The binder covered a patch of helices and short loops on an anti-sigma factor antagonist from Actinomycetota. Leucines and other hydrophobic side chains made up much of this surface, interspersed with small serines and glycines and a few charged residues.

Target sequence: MHVRGGNIDVDTRSTCYGGAAQEGGQACMEIIKKAVGETPVIEVHGQIDLSNCYKLHEAINEEIEKGNYFMVVNLHKISYIDSSCLGVLLGGLEKVKKKAGALAVVGNPLVDRVLTLTGLTRIFPFHSTVNDAIANLKKIKSKD

Starting design, an 80-residue minibinder: MSLEEREARIQRENEEIEEEIEERGFEPDPRFLFFYRFNWEKFSEFYKEGEITLEQFLNILEMDLDDLRKKLREDDERQQ

A model of the two together, with the target as the first chain:
Amino acid sequence: MHVRGGNIDVDTRSTCYGGAAQEGGQACMEIIKKAVGETPVIEVHGQIDLSNCYKLHEAINEEIEKGNYFMVVNLHKISYIDSSCLGVLLGGLEKVKKKAGALAVVGNPLVDRVLTLTGLTRIFPFHSTVNDAIANLKKIKSKD
Amino acid sequence: MSLEEREARIQRENEEIEEEIEERGFEPDPRFLFFYRFNWEKFSEFYKEGEITLEQFLNILEMDLDDLRKKLREDDERQQ
Repeated sequence: MHVRGGNIDVDTRSTCYGGAAQEGGQACMEIIKKAVGETPVIEVHGQIDLSNCYKLHEAINEEIEKGNYFMVVNLHKISYIDSSCLGVLLGGLEKVKKKAGALAVVGNPLVDRVLTLTGLTRIFPFHSTVNDAIANLKKIKSKD
Repeated sequence: MSLEEREARIQRENEEIEEEIEERGFEPDPRFLFFYRFNWEKFSEFYKEGEITLEQFLNILEMDLDDLRKKLREDDERQQ
């Protein structure tokens, strides 16, 4: 596998080889970009680990390059997460904060446990639903 | 185990993993190493700034080491 600073071929972000793909040891993951109103929502399905977390990194950076500094990363449908995802989320948060933005996370019990163990529940705006995350982002955005 | 003993063990394990990578004569995926080292740098800053506790910081580092060891074991199994 070849790597160029967080960039990869277009087809790899949705790579899922007929369910339980075993080729190359790659975890099955899919990223779905959508919007609720004007707020980008990056929804991730499947398993995030060190082999594919760069895809989420790229998805977040793409929104920032478009000038979108208020976004939701929806991890509700994640079945596996490791520490690499924490770095991706933190890097994104740091970037949007420099533009007076915010990155809110929607999780599930698995994600919540990881964020609690690491102390990051106090650092990320963390929510159980996308609607709550968006409401929080609008509140932050209305404050100068 | 005290937090100081955990910290010392984590440091030794990190040094052992770095030595193992060097001995293998190949590098893991560079994006892999980027996120691993990024976590060590950034969460160290958070600890120094008081945003997370020492215990929380050590939990993050242990997760990073466990994930890296898992990746190295997977590479070993593929090569056997």

The binder's second helix laid a row of phenylalanines across the target, from Leu50 and Tyr54 to Leu90 and Ile123. The following loop passed over target Gly119, and the third helix ran from target Leu117 and Thr118 to Asp82 and Ser83.

All structures and binding effects described here were predicted by computation, not measured in a laboratory. Each round made one or more replacements in the template, the best design up to that point, and was compared with it.

## Round 1: I52N

Computed binding fell sharply with I52N. In the binder's loop, Ile52 had rested against target Gly119, and the variant could not be placed reliably on the target. Glycine leaves its backbone open to close packing, which a shorter, polar asparagine probably could not provide. The starting design remained the template.

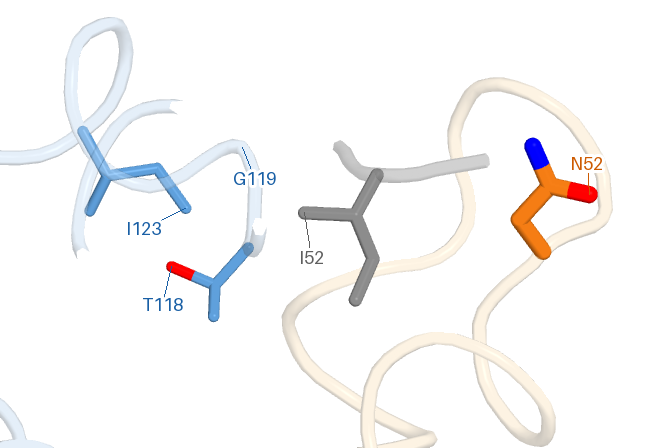
I52N overlaid on the template's pose, with the old side chain gray, the new one orange, and target Thr118, Gly119 and Ile123 blue. The close-ups each come from a single predicted structure, whose polar contacts are dashed; the text counts only contacts that most of the models share.

## Round 2: P30E/F46P/M63N

The calculation strongly disfavored P30E/F46P/M63N and found no dependable binding arrangement. Binder Pro30 had made no lasting contact, but Phe46 had covered target Leu90, Leu120 and Ile123, and binder Met63 had touched target Ser83. Proline at 46 was a plausible culprit, since it removes the aromatic ring and tends to break helices, although its effect was not isolated.

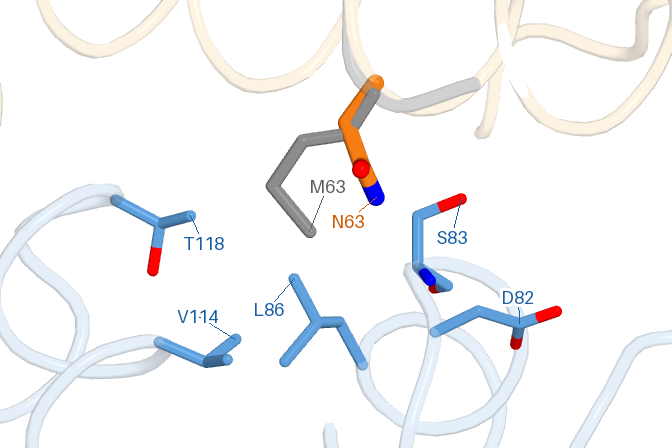
M63N overlaid on the template's pose, near target Asp82, Ser83, Leu86 and Val114.

## Round 3: I60F

I60F raised computed binding and became part of the template. Like the isoleucine before it, Phe60 in the binder's third helix lay against target Thr118. New packing appeared nearby, between binder Phe43 and target Thr118 and between binder Asp64 and target Ser83. The larger ring may have filled this region better and helped its neighbors settle.

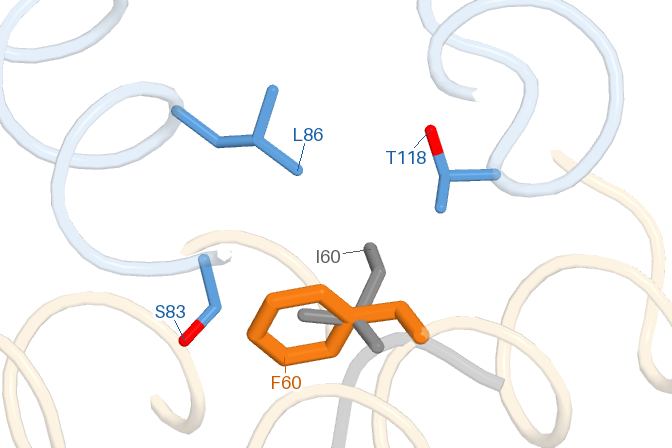
I60F with target Ser83, Leu86 and Thr118.

## Round 4: F32R

With F32R, computed binding went down steeply, and the template was kept. Phe32, early in the binder's second helix, had packed against target Leu50, whereas the variant's position was uncertain. A charged arginine was probably a poor partner for that hydrophobic loop residue.

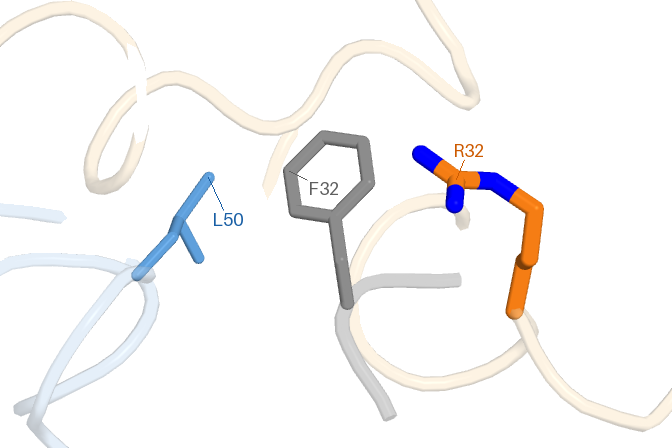
F32R superimposed on the template's pose, beside target Leu50.

## Round 5: R31Q/F46Y/D64F

R31Q/F46Y/D64F left computed binding about level and was not carried forward. Binder Gln31 still touched target Tyr54, and binder Tyr46 preserved the ring's contacts with target Leu90, Leu120 and Ile123. Phenylalanine at 64 lay against target Ser83 but lacked the aspartate's hydrogen bond. The largely conserved packing may explain why so little changed.

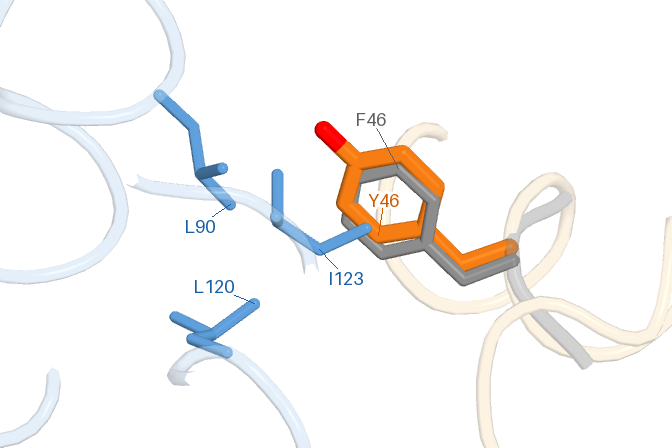
F46Y with target Leu90, Leu120 and Ile123.

## Round 6: F46Y/Q56N/D64Q

The calculation favored F46Y/Q56N/D64Q, which became the template. Binder Asn56 kept the glutamine's packing against target Thr118 and Gly119 and added a hydrogen bond to the backbone of target Leu117. Meanwhile, binder Tyr46 lost contact with target Leu120, and binder Gln64 touched target Ser83 without the former hydrogen bond. The shorter amide at 56 may have suited the distance to the backbone, but the gain belonged to the set as a whole.

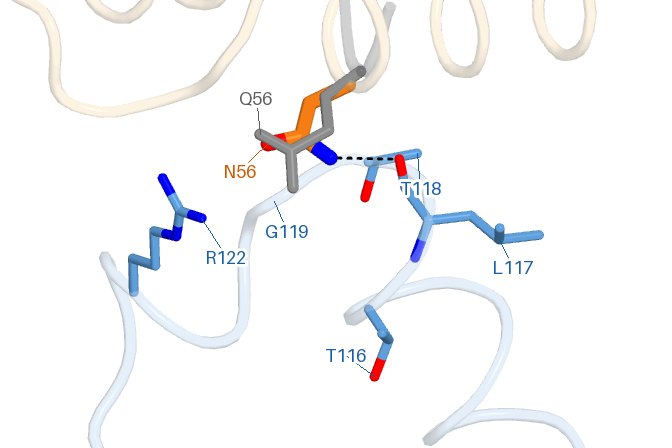
Q56N with target Leu117, Thr118, Gly119 and their neighbors.

## Round 7: F32M/Q64N/D67H/E74Q

Computed binding dropped far below the template's with F32M/Q64N/D67H/E74Q, and no reliable complex emerged. Binder Asp67 had hydrogen-bonded to both the backbone and side chain of target Ser83. Binder Phe32 and Gln64 had packed against target Leu50 and Ser83, respectively, while binder Glu74 only grazed target Gly24. Disturbing several contacts around the serine may have been costly, though the replacements could not be separated.

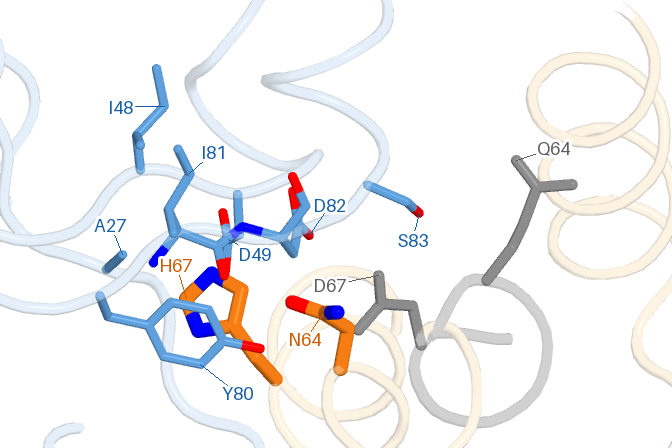
D67H and Q64N overlaid on the template's pose, near target Tyr80, Ile81, Asp82 and Ser83.

## Round 8: F43W

F43W made little difference to computed binding, so the template kept Phe43. The tryptophan retained contacts with target Leu90, Thr118 and Leu120, reached Leu86, and hydrogen-bonded to the Thr118 backbone. However, binder Phe35 lost target Cys53, and binder Asn39 lost its bond to the backbone of target Gly87. Gains at one point of the helix were apparently offset at another.

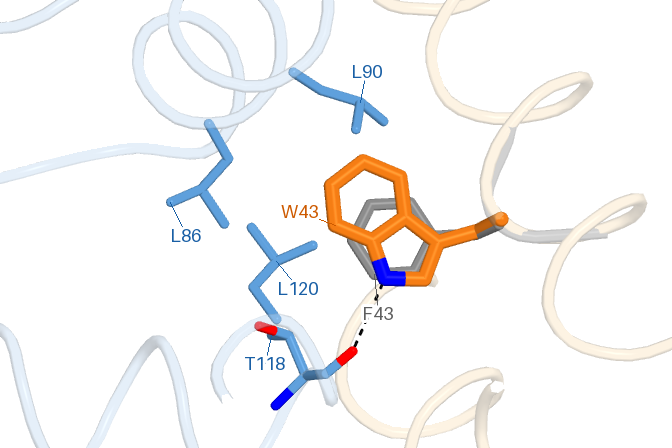
F43W among target Leu86, Leu90, Thr118 and Leu120.

## Round 9: R31K

The calculation was essentially indifferent to R31K, and the template stood. Binder Arg31 had leaned on target Tyr54, while the lysine merely brushed that residue and target Leu50. This contact at the end of the interface therefore seemed to contribute little.

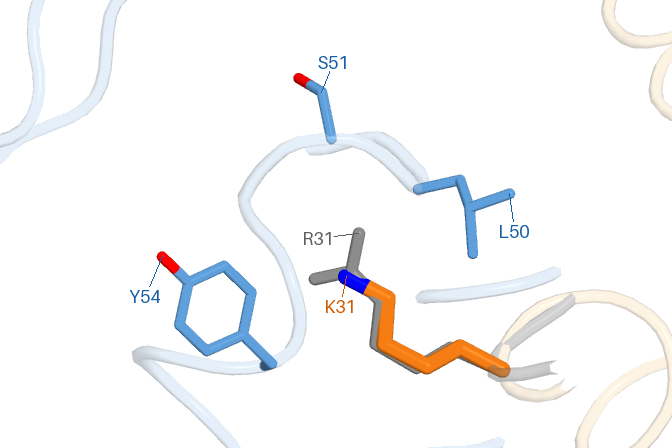
R31K with target Leu50, Ser51 and Tyr54.

## Round 10: F35M/F38K/E45R/D66K

Computed binding went up with F35M/F38K/E45R/D66K, and all four entered the template. Binder Arg45 formed a salt bridge with target Glu94, where the glutamate had made no stable contact. Binder Tyr46 gained a hydrogen bond to the same residue, and binder Lys42 now packed against it and target Leu90.

Other contacts were given up. Binder Phe35 had touched target Cys53, Ser84, Gly87 and Val88, of which methionine kept only Ser84. Binder Phe38 had covered target Gly87, Leu90 and Gly91, but neither new lysine engaged the target steadily, and binder Asn39 lost its hydrogen bonds to the target backbone. Better charge matching around target Glu94 plausibly outweighed these losses, although no replacement was tested alone.

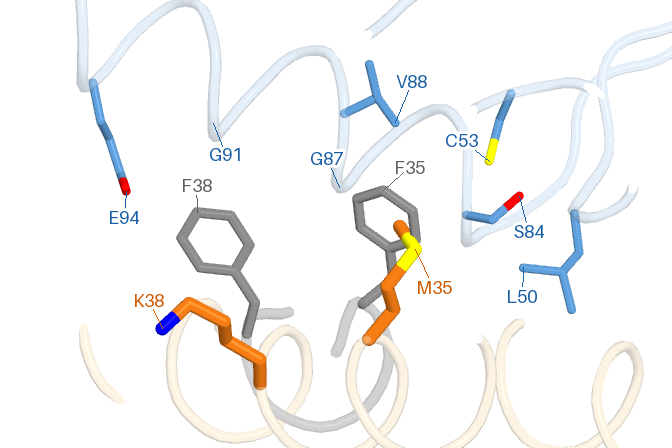
F35M and F38K with target Cys53, Ser84, Gly87, Val88, Gly91 and Glu94.

## Round 11: R45Q/D67H/K70R

R45Q/D67H/K70R was disfavored by the calculation and set aside. Neutral glutamine at 45 lost the salt bridge to target Glu94. Histidine at 67 kept the hydrogen bond to the backbone of target Ser83 but not the one to its side chain. New contacts, including a hydrogen bond from binder Arg70 to target Tyr80, apparently did not compensate.

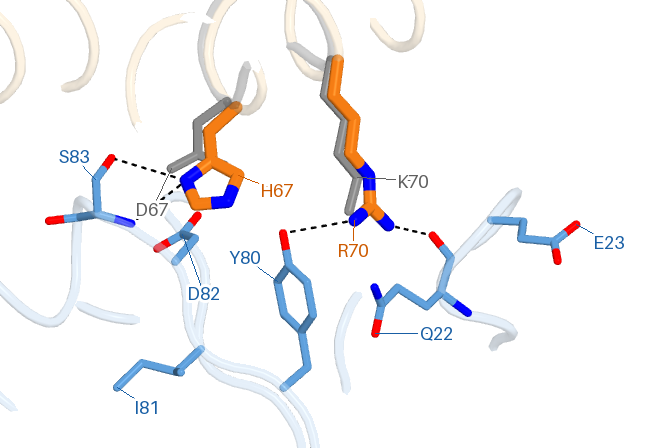
D67H and K70R near target Tyr80, Ile81, Asp82 and Ser83.

## Round 12: K71A

K71A lowered computed binding, so the lysine stayed. Neither side chain at this third-helix position made a persistent target contact, though distant binder Lys42 lost its packing against target Leu90. The local contacts did not explain the result.

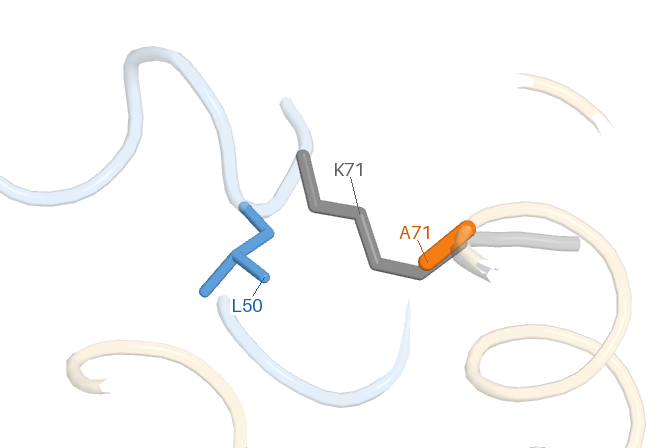
K71A with target Leu50.

## Round 13: I52A

A large fall in computed binding followed I52A, and the variant had no trustworthy placement. Alanine is nonpolar but probably too short to cover target Gly119 as binder Ile52 had. Together with I52N, this suggested that the loop position needed hydrophobic bulk, and that simply avoiding polarity was not enough.

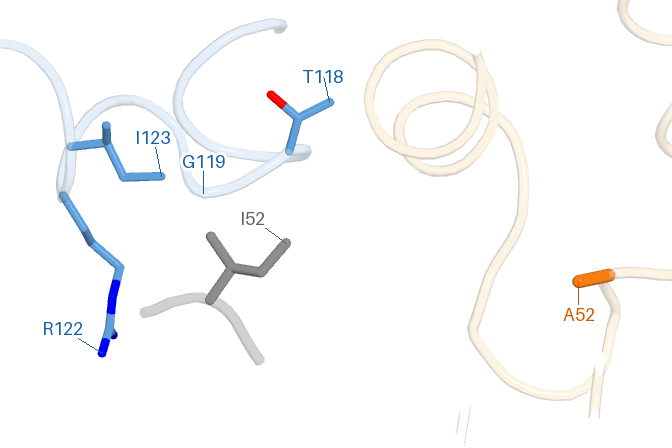
I52A superimposed on the template's pose, with target Thr118, Gly119, Arg122 and Ile123.

## Round 14: F32L/F43I/D67Q

Computed binding held roughly steady with F32L/F43I/D67Q, which was not adopted. Binder Leu32 maintained the hydrophobic contact with target Leu50. Binder Ile43 only skimmed target Leu120, where phenylalanine had packed against both it and Leu90. Binder Gln67 preserved the hydrogen bonds to target Ser83 while removing a negative charge beside target Asp82. Reduced repulsion may have balanced the poorer packing.

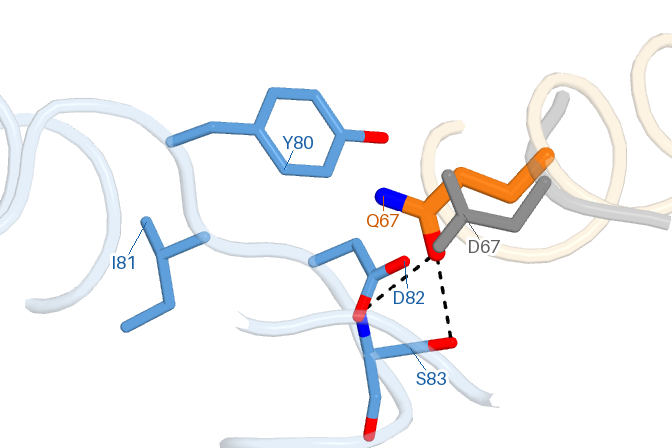
D67Q with target Tyr80, Ile81, Asp82 and Ser83.

## Round 15: Y46F/N56I/D67I

Y46F/N56I/D67I was heavily disfavored by the calculation, which could not settle on a complex. Each replacement removed a hydrogen-bonding group: binder Tyr46, Asn56 and Asp67 had bonded to target Glu94, Leu117 and Ser83, respectively. Phenylalanine at 46 had served in earlier templates, so the isoleucines were the likelier causes, though neither was isolated.

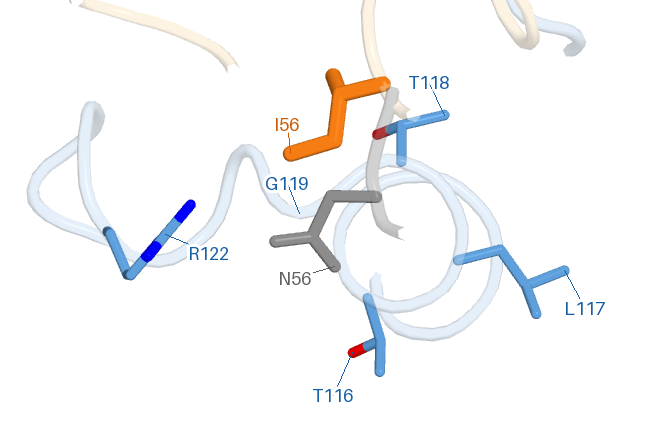
N56I with target Thr116, Leu117, Thr118, Gly119 and Arg122.

## Round 16: N39D

Computed binding declined with N39D, and the template was unchanged. Binder Asn39 had lightly touched target Ser83 and Gly87, and the aspartate also brushed Ser84. Elsewhere, binder Phe43 reached target Leu86, while binder Lys42 lost packing against target Glu94. These small shifts gave no clear explanation, but partly burying an unpaired negative charge may have carried a cost.

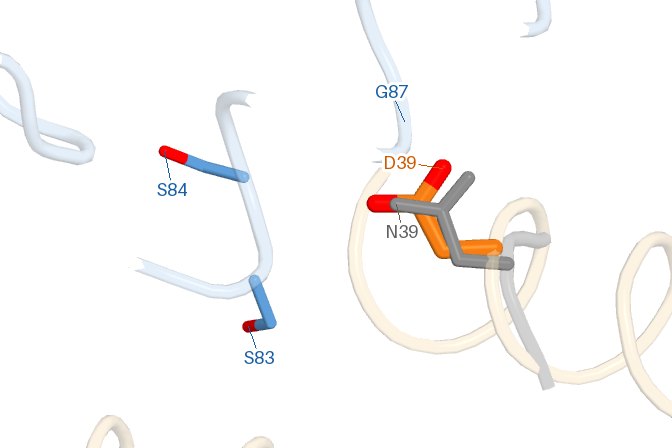
N39D beside target Ser83, Ser84 and Gly87.

## Round 17: K42R/M63E/D67S

K42R/M63E/D67S sent computed binding down by a wide margin. Binder Arg42 kept the salt bridge to target Glu94. Glutamate at 63 hydrogen-bonded to target Ser83 but gave up methionine's packing against target Asp82, Ser83, Leu86 and Val114. Serine at 67 bonded to target Asp82 instead of Ser83. Binder Asn59 and Phe60 also lost packing, which suggested that the third helix had loosened, despite new contacts from binder Arg31 and Met35 in the second.

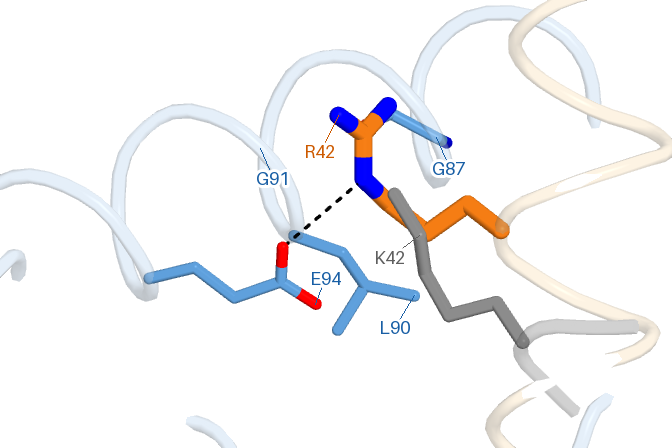
K42R with target Gly87, Leu90, Gly91 and Glu94.

## Round 18: L68F

The calculation showed no real preference for or against L68F, and the leucine was retained. Neither side chain engaged the target consistently, so the larger ring seemingly had nothing to add. Binder Lys42 exchanged packing against target Glu94 for a hydrogen bond to the backbone of target Gly87.

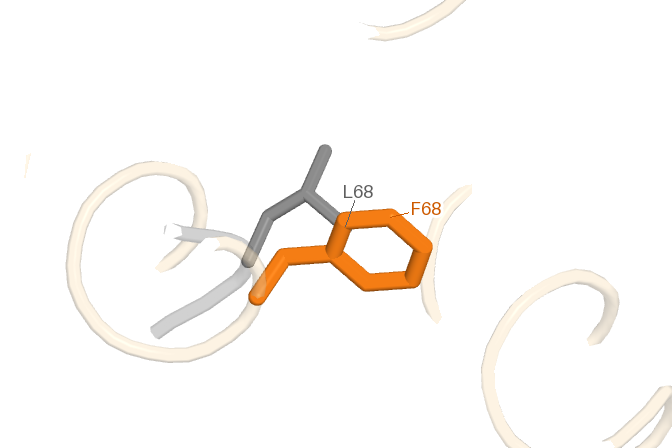
L68F, with no target residue near enough to be drawn.

## The resulting design

The template from round 10 was the best design overall, with computed binding far above that of the start. It carried F35M/F38K/E45R/F46Y/Q56N/I60F/D64Q/D66K and had a confidently predicted interface.

Final sequence: MSLEEREARIQRENEEIEEEIEERGFEPDPRFLFMYRKNWEKFSRYYKEGEITLENFLNFLEMQLKDLRKKLREDDERQQ

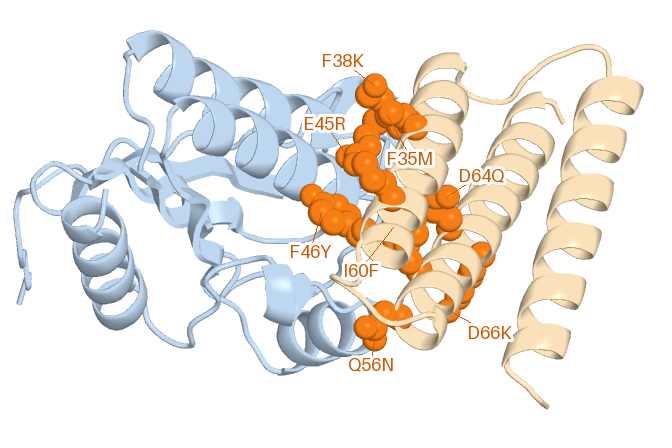
The whole final complex, with the target pale blue, the binder pale orange and the side chains that differ from the start as orange spheres.

For this target, the predictions favored sizable hydrophobic side chains along the interface: binder Phe32 against target Leu50, Ile52 over target Gly119, Phe60 against target Leu86 and Thr118, and Met63 against target Leu86 and Val114. Phe60 was the only replacement to raise computed binding on its own. Binder Phe43 and Tyr46 covered the area around target Leu90, with position 43 accepting other hydrophobic shapes. The rings at binder positions 35 and 38 were dispensable in the combination tried.

Around this packing, the favored designs placed positive side chains at binder positions 42 and 45, facing target Glu94, and asparagines at 56 and 59, bonding to the backbone of target Leu117. At binder position 67, aspartate or glutamine could hydrogen-bond to both the backbone and side chain of target Ser83.

The predictions argued against a small or polar residue at binder position 52, arginine at 32, aspartate at 39 and alanine at 71. With less certainty, because the replacements came in groups, they also disfavored proline at 46, polar residues at 63, and the loss of hydrogen-bonding side chains at 56 and 67.